Q: What is the target, and where is its site?

A: It is a DUF5405 family protein from Serratia, possibly a single domain of it. The site is a helical surface mixing hydrophobic, polar and charged side chains.

Q: The target sequence is: MELKIGLKYVVTSTTHDFVLNEVKTVKEGKNAGNETLSVVGYFTKLSQLVTYLIAHDIKGSDVDSISAMEAKINDLSRQIETAFLNKAA

The starting minibinder is: MPSRYNFEGETVVLDPDDKAASVRSAIEALRRIPIRVARKNPGASLDTILDKMAEATKELIETFFDFLAQ

Predicted structure:
């Protein structure tokens, strides 16, 4: 299983767990632009993963206003919607 | 037949015969509920707001994923 949520996150699975991964991009050198995955956490239910992802993404952002938080929630919700619409198809 | 739910004042319609509409309905609530939580708690810390968001969306998220698993 591989579920892309925007450009920053990829959900993978093992037999019993969902794994939230963060995409990291090499910024400099001959390998600039290459991507790697960093494990954020393991979850037994995909719903738990999504709940954690919302808080994780907001905490990792430099939001300092309700308007910025609203914009972040709007963007993340759209990314989640896209991921599940592709999966539903 | 479609099921109707109310989560934190948001109506969500989950229809087994139209999964795309169901995803859109659930995600609209997942967008609106956290924004309302933030707006209702303007003096609260970020951690408090995030905890309240998690509590306010927990049942929606669980119900939605149970629906997708059918």
């Amino acid at each position: 299983m591989e579920l892309k949520i925007g450009l920053k996150y990829v959900v993978t699975s093992t037999t019993h767990d969902f794994v939230l991964n963060e995409v990291k991009t090499v910024k400099e050198g001959k390998n600039a632009g290459n991507e790697t995955l960093s494990v954020v956490g393991y979850f037994t239910k995909l719903s738990q993963l999504v709940t954690y992802l919302i808080a994780h993404d907001i905490k990792g952002s430099d939001v300092d206003s309700i308007s910025a938080m609203e914009a972040k929630i709007n963007d993340l919700s759209r990314q989640i919607e896209t991921a599940f619409l592709n999966k539903a198809a | 037949m479609p099921s109707r739910y109310n989560f934190e004042g948001e109506t969500v319609v989950l229809d087994p015969d139209d999964k795309a509409a169901s995803v859109r309905s659930a995600i609209e609530a997942l967008r609106r509920i956290p924004i309302r939580v933030a707006r209702k708690n303007p003096g609260a810390s970020l951690d408090t707001i995030l905890d309240k968001m998690a509590e306010a969306t927990k049942e929606l998220i669980e119900t939605f994923f149970d629906f997708l698993a059918q």

How are edits to the binder judged?

A: Each trial edits the running best and is compared with it, beginning with this design, which meets the target through two helices. All structures and binding outcomes here are predictions, with no measurements behind them.

Q: Does D47Q hurt or help binding?

A: Neither, by prediction, so Asp47 stays. This second-helix residue forms a salt bridge with target Lys59. Glutamine hydrogen-bonds to the same lysine, which may make up for the lost charge.

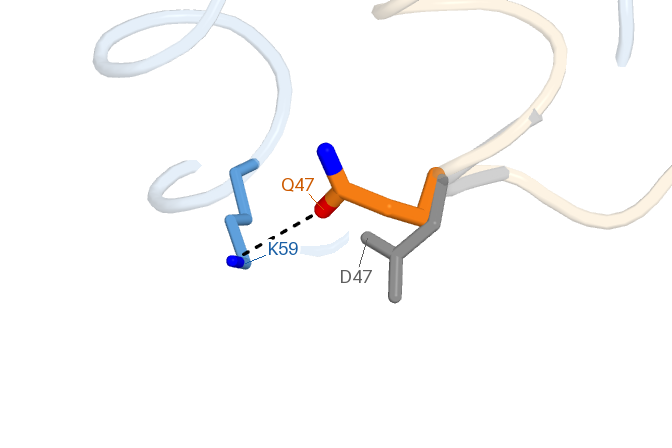
D47Q beside target Lys59, with the old side chain gray, the new one orange and target residues blue. Only one of the repeated predictions is pictured each time, with dashes for its possible hydrogen bonds; the description keeps to bonds found in a majority of the models.

Q: Does R24E reduce affinity?

A: Yes, predicted affinity drops sharply. Arg24, in the first helix, only grazes target Glu81 and Leu85, yet the variant has no reliable placement. Repulsion from target Glu81 is a possible cause.

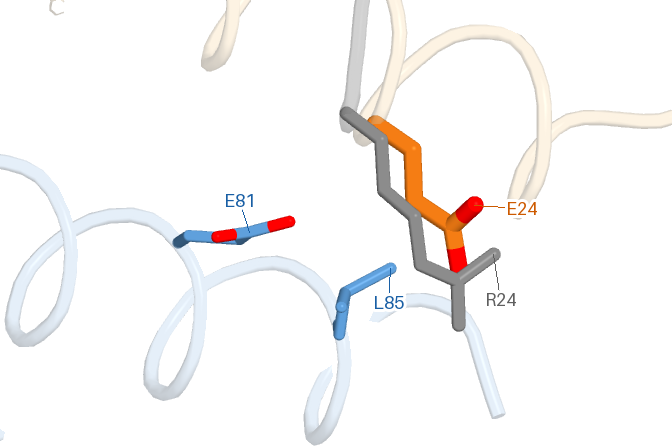
R24E with target Glu81 and Leu85.

Q: Is binding preserved with P42A?

A: Preserved and improved in the model, so this becomes the running best. The loop proline only brushes target Ile66, whereas alanine rests against it. Removing the rigid ring may let the loop settle closer.

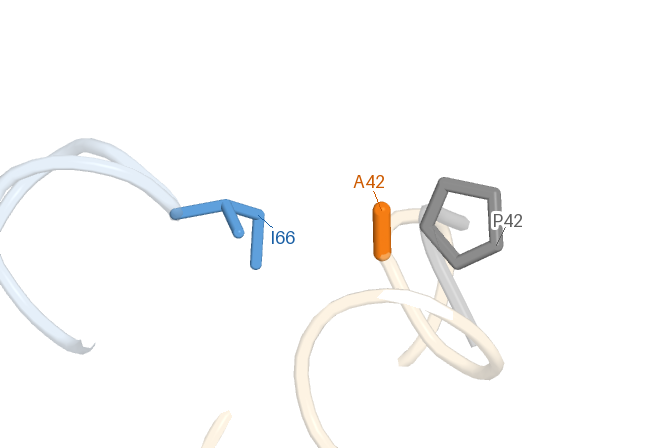
P42A with target Ile66.

Q: Do R31D and L50I together hurt or help?

A: They hurt predicted binding badly, leaving no dependable pose. Binder Arg31 hydrogen-bonds to target Asn74 and lies against Ser77, while binder Leu50 covers target Ala55, Ile58 and Lys59. A short acid or a differently branched side chain could disturb these contacts, but the effects cannot be separated.

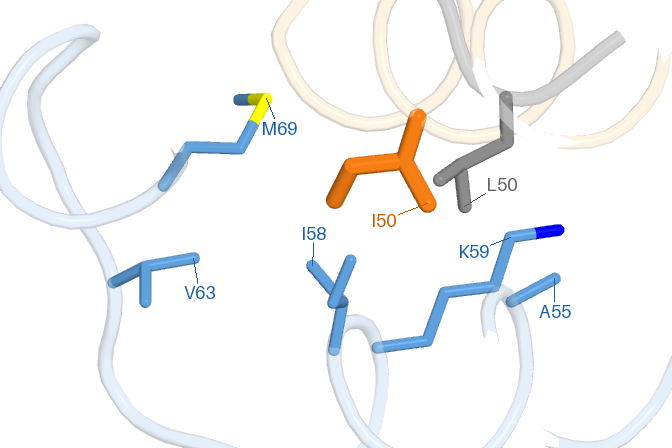
L50I with target Ala55, Ile58, Lys59, Val63 and Met69.

Q: Does V23N with R31S reduce affinity?

A: Yes, predicted affinity decreases. Binder Val23 touches target Glu81, Phe84 and Leu85, and polar asparagine keeps only Leu85. Serine loses the hydrogen bond to target Asn74 and scarcely reaches the surface. Binder Leu46 and Leu68 also let go of target Lys59 and Phe84, respectively. Either edit could be responsible.

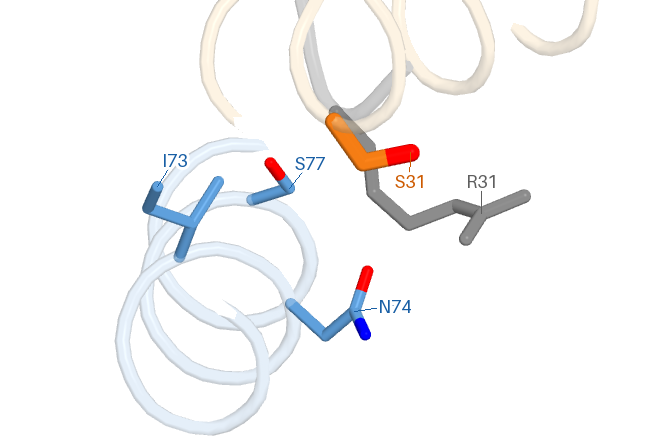
R31S with target Ile73, Asn74 and Ser77.

Q: Is binding preserved with R24L and F65R?

A: No, modelled binding is greatly reduced, and the pose is uncertain. Binder Phe65, in the second helix, nestles among target Leu46, Ser47, Val50 and Phe84. A charge probably suits that oily patch poorly, though losing binder Arg24 may also matter.

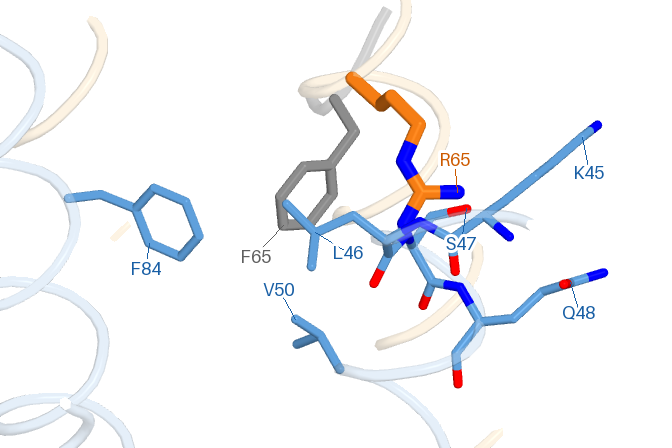
F65R laid onto the earlier design's pose, near target Leu46, Ser47, Val50 and Phe84.

Q: Does R31N alone hurt or help?

A: It hurts severely in the prediction, with no convincing complex. Asparagine can hydrogen-bond, but probably lacks the reach to replace arginine against target Asn74 and Ser77. That fits the earlier losses involving short side chains here.

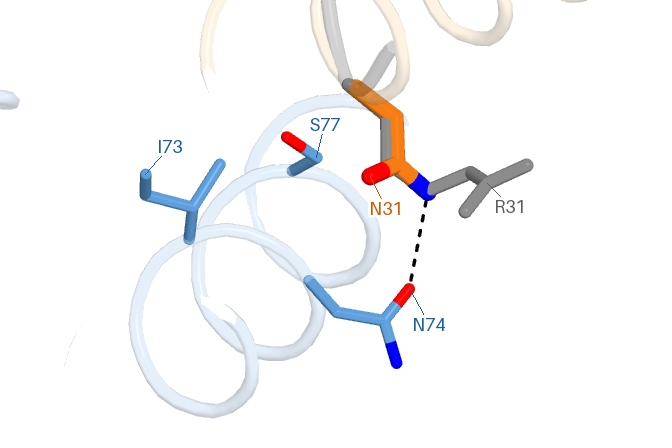
R31N with target Ile73, Asn74 and Ser77.

Q: Does I27M reduce affinity?

A: Yes, computed affinity falls. Ile27, in the first helix, sits against target Ser77 and Glu81. Methionine trades target Ser77 for Ile80, and binder Val23 loses target Glu81. The compact, branched isoleucine may fit this space better.

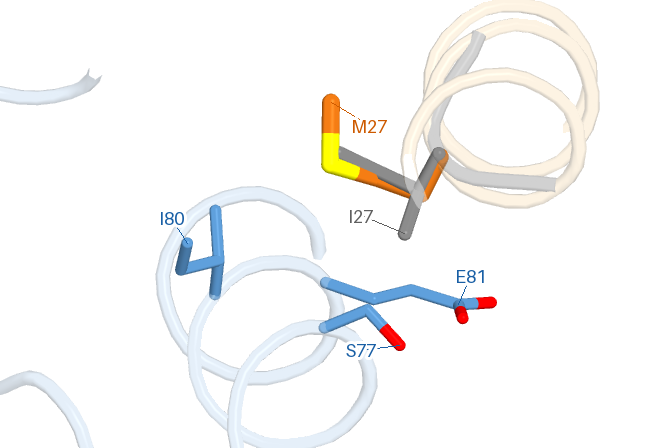
I27M with target Ser77, Ile80 and Glu81.

Q: Is binding preserved with R39N?

A: No, it is predicted to be far weaker, with no trustworthy pose. Arg39, late in the first helix, leans on target Glu70 and forms a salt bridge with it. Short, neutral asparagine cannot supply that pairing, which likely explains the loss.

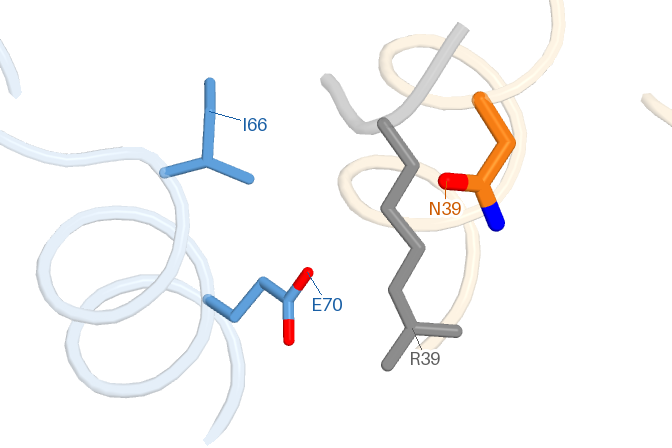
R39N laid onto the earlier design's pose, with target Ile66 and Glu70.

Q: Does I61L hurt or help?

A: It helps predicted binding greatly and joins P42A in the running best. This second-helix position keeps its contacts with target Ser47 and Thr51 and adds Val50. Leucine branches farther from the backbone, apparently putting its bulk where the target can use it.

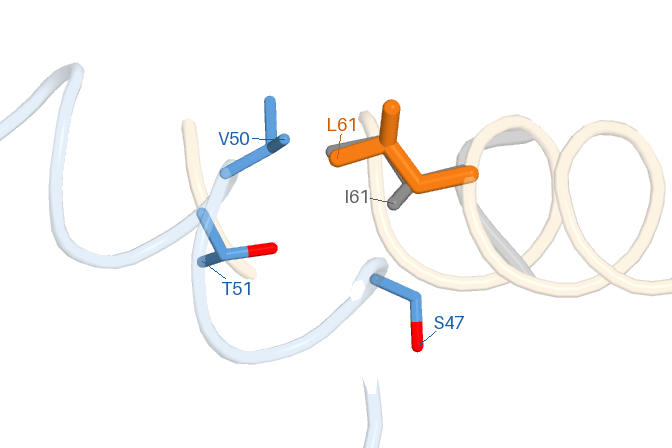
I61L with target Ser47, Val50 and Thr51.

Q: Does R24W with R39F reduce affinity?

A: Yes, expected affinity plunges, and no clear pose emerges. In the running best, Arg24 now rests on target Leu85 and Arg39 pairs with target Glu70. Aromatic rings offer bulk without charge, so the missing salt bridge is a plausible cause, though neither edit is isolated.

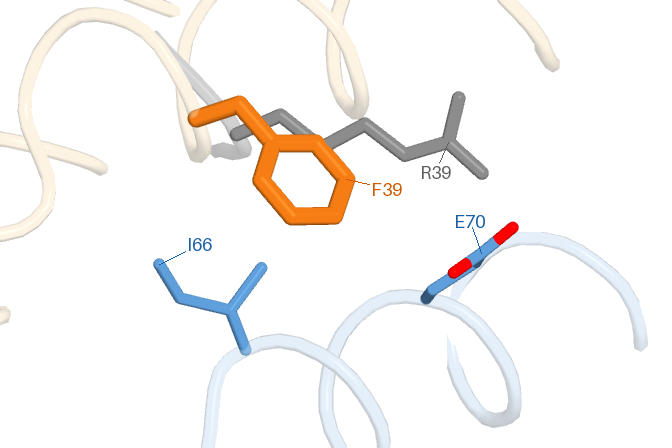
R39F with target Ile66 and Glu70.

Q: Is binding preserved with F65Y?

A: No, predicted binding is much reduced. Tyrosine keeps target Leu46 and reaches Phe18, but leaves Ser47, Val50 and Phe84. Binder Phe64 picks up target Phe84 instead. The added hydroxyl may be hard to bury, displacing the ring.

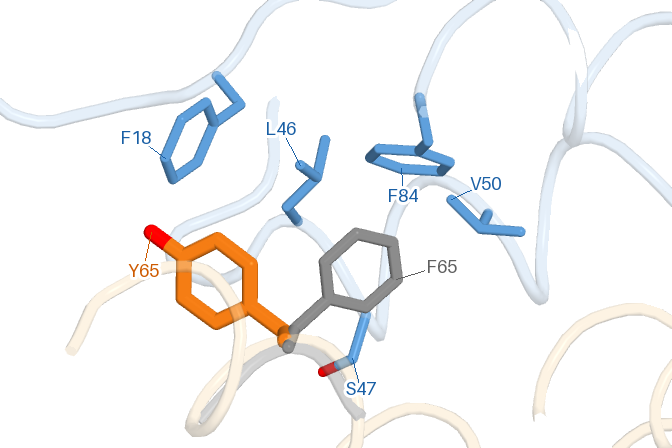
F65Y with target Phe18, Leu46, Ser47, Val50 and Phe84.

Q: Do V23R and L30Y hurt or help?

A: They hurt heavily in the model. Arginine only skims target Phe84 and Leu85, where valine sits snugly. Tyrosine swaps leucine's contact with target Ile54 for Val50, Ser77 and Ile80. Binder Ile49 gains target Met69, but binder Arg24, Arg31 and Leu46 lose interactions, including the hydrogen bond to target Asn74. Charge, bulk or both may shift the first helix.

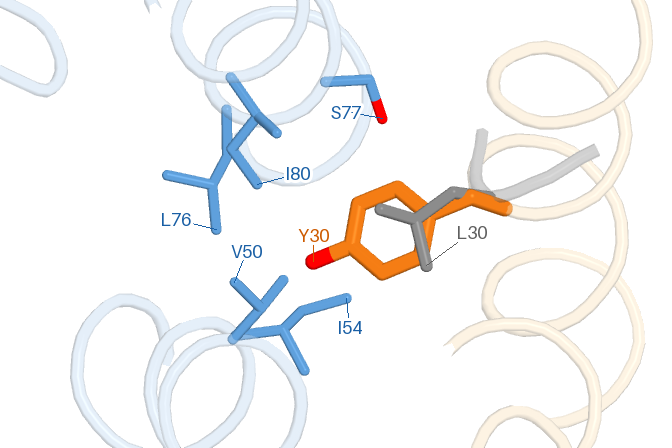
L30Y with target Val50, Ile54, Leu76, Ser77 and Ile80.

Q: Does I27R with P34I reduce affinity?

A: Yes, predicted affinity falls steeply. Arginine adds a salt bridge to target Glu81, and isoleucine reaches target Ile54 as well as Ile73. However, binder Val23, Arg24 and Leu30 lose target Phe84, Leu85 and Ile54, respectively. The local gains seem to cost too much packing elsewhere.

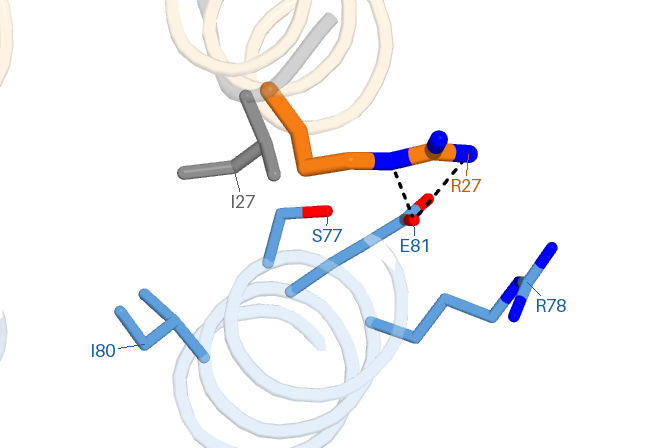
I27R with target Ser77, Arg78, Ile80 and Glu81.

Q: Is binding preserved with L50M?

A: No, computed binding is far weaker. Methionine at this second-helix position retains target Ala55 and Ile58 but loses Lys59. Leucine's shape may matter, though so small a contact change hardly explains the size of the drop.

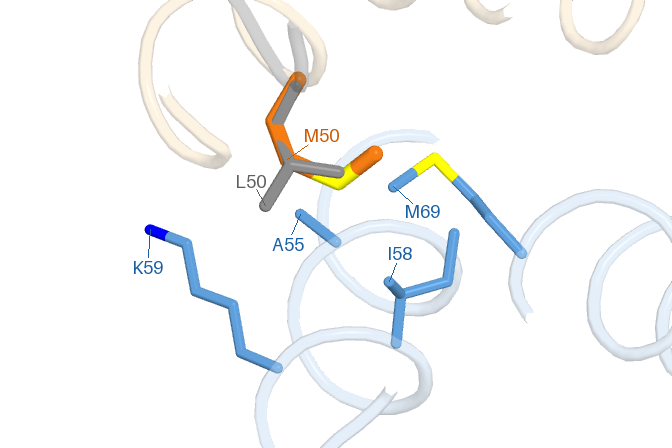
L50M with target Ala55, Ile58, Lys59 and Met69.

Q: Does A38D hurt or help?

A: It hurts predicted binding greatly, leaving the placement unresolved. Ala38, in the first helix, lightly touches target Ile66 and Met69. Aspartate would bring a charge beside these hydrophobic residues and near target Glu70, both probably unfavorable.

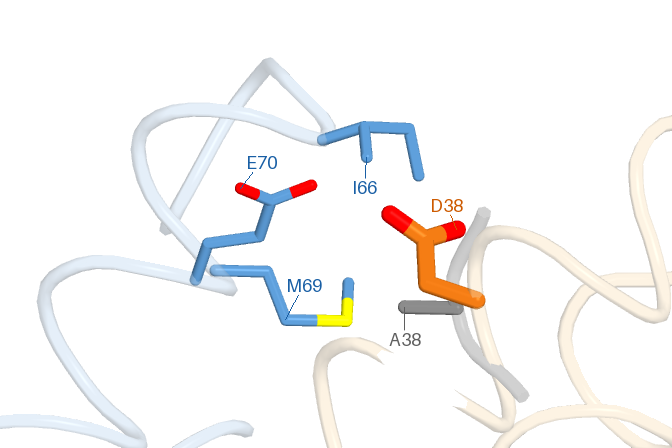
A38D laid onto the earlier design's pose, with target Ile66, Met69 and Glu70.

Q: Does E62D reduce affinity?

A: No, predicted affinity seems steady, and Glu62 stays. This second-helix glutamate hardly meets target Ser47, while aspartate hydrogen-bonds to it. Such a bond may gain little over one with water.

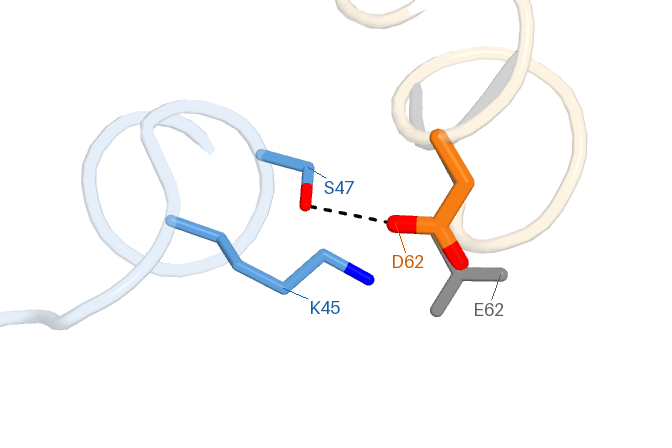
E62D with target Lys45 and Ser47.

Q: Is binding preserved with V23I and P34L?

A: Preserved and improved, by prediction, so both enter the running best. Isoleucine keeps target Phe84 and Leu85, and leucine holds target Ile73 while adding Ile54. Target Met69 now meets binder Ala38 and Ile49 in place of Met53. Fuller packing and removing a helix proline could both help, but neither edit can take sole credit.

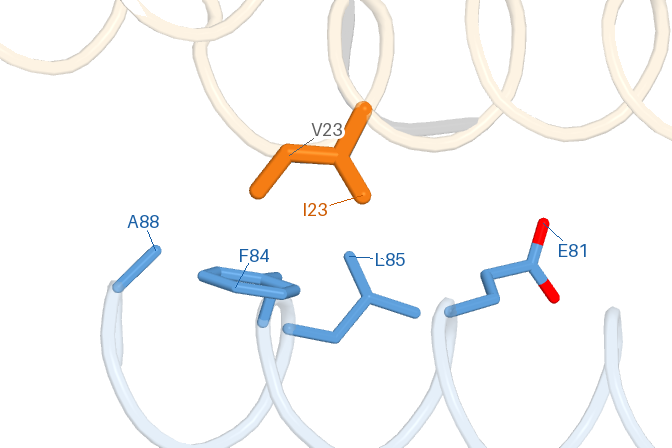
V23I with target Glu81, Phe84, Leu85 and Ala88.

Q: Which design is best overall?

A: The one carrying V23I, P34L, P42A and I61L. Its predicted binding is far better than the starting design's, and its interface is modelled with confidence.

Its sequence is: MPSRYNFEGETVVLDPDDKAASIRSAIEALRRILIRVARKNAGASLDTILDKMAEATKELLETFFDFLAQ

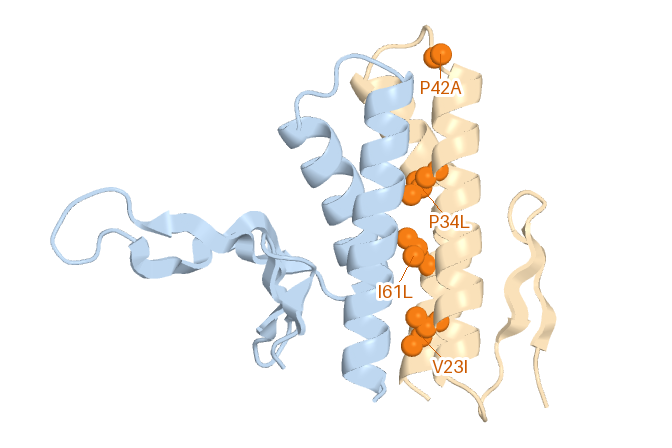
The final complex, with the target pale blue, the binder pale orange and side chains that differ from the start as orange spheres.

Q: What does this target want from a binder?

A: The predictions favor closely fitted hydrophobic side chains along both helices. On the binder's second helix, that means Leu61 against target Val50, Phe65 in the patch around target Phe84, and Leu50 against target Ala55, Ile58 and Lys59. On the first, they favor Ile27 against target Ser77 and Glu81, Leu30 on target Ile54, and Ile23 and Leu34 as a pair. Near target Ile66 and Met69, alanine suits binder positions 38 and 42.

They also favor two long, positive side chains: binder Arg31 for target Asn74, and binder Arg39 for target Glu70. Binder positions 47 and 62 tolerate the similar polar residues tried.

The predictions argue against shortening those arginines, placing acids at binder positions 24 or 38, and adding polarity at 65 or, less certainly, 23. Hydrophobicity alone is not enough, since methionine fares worse than the branched residues at both 27 and 50.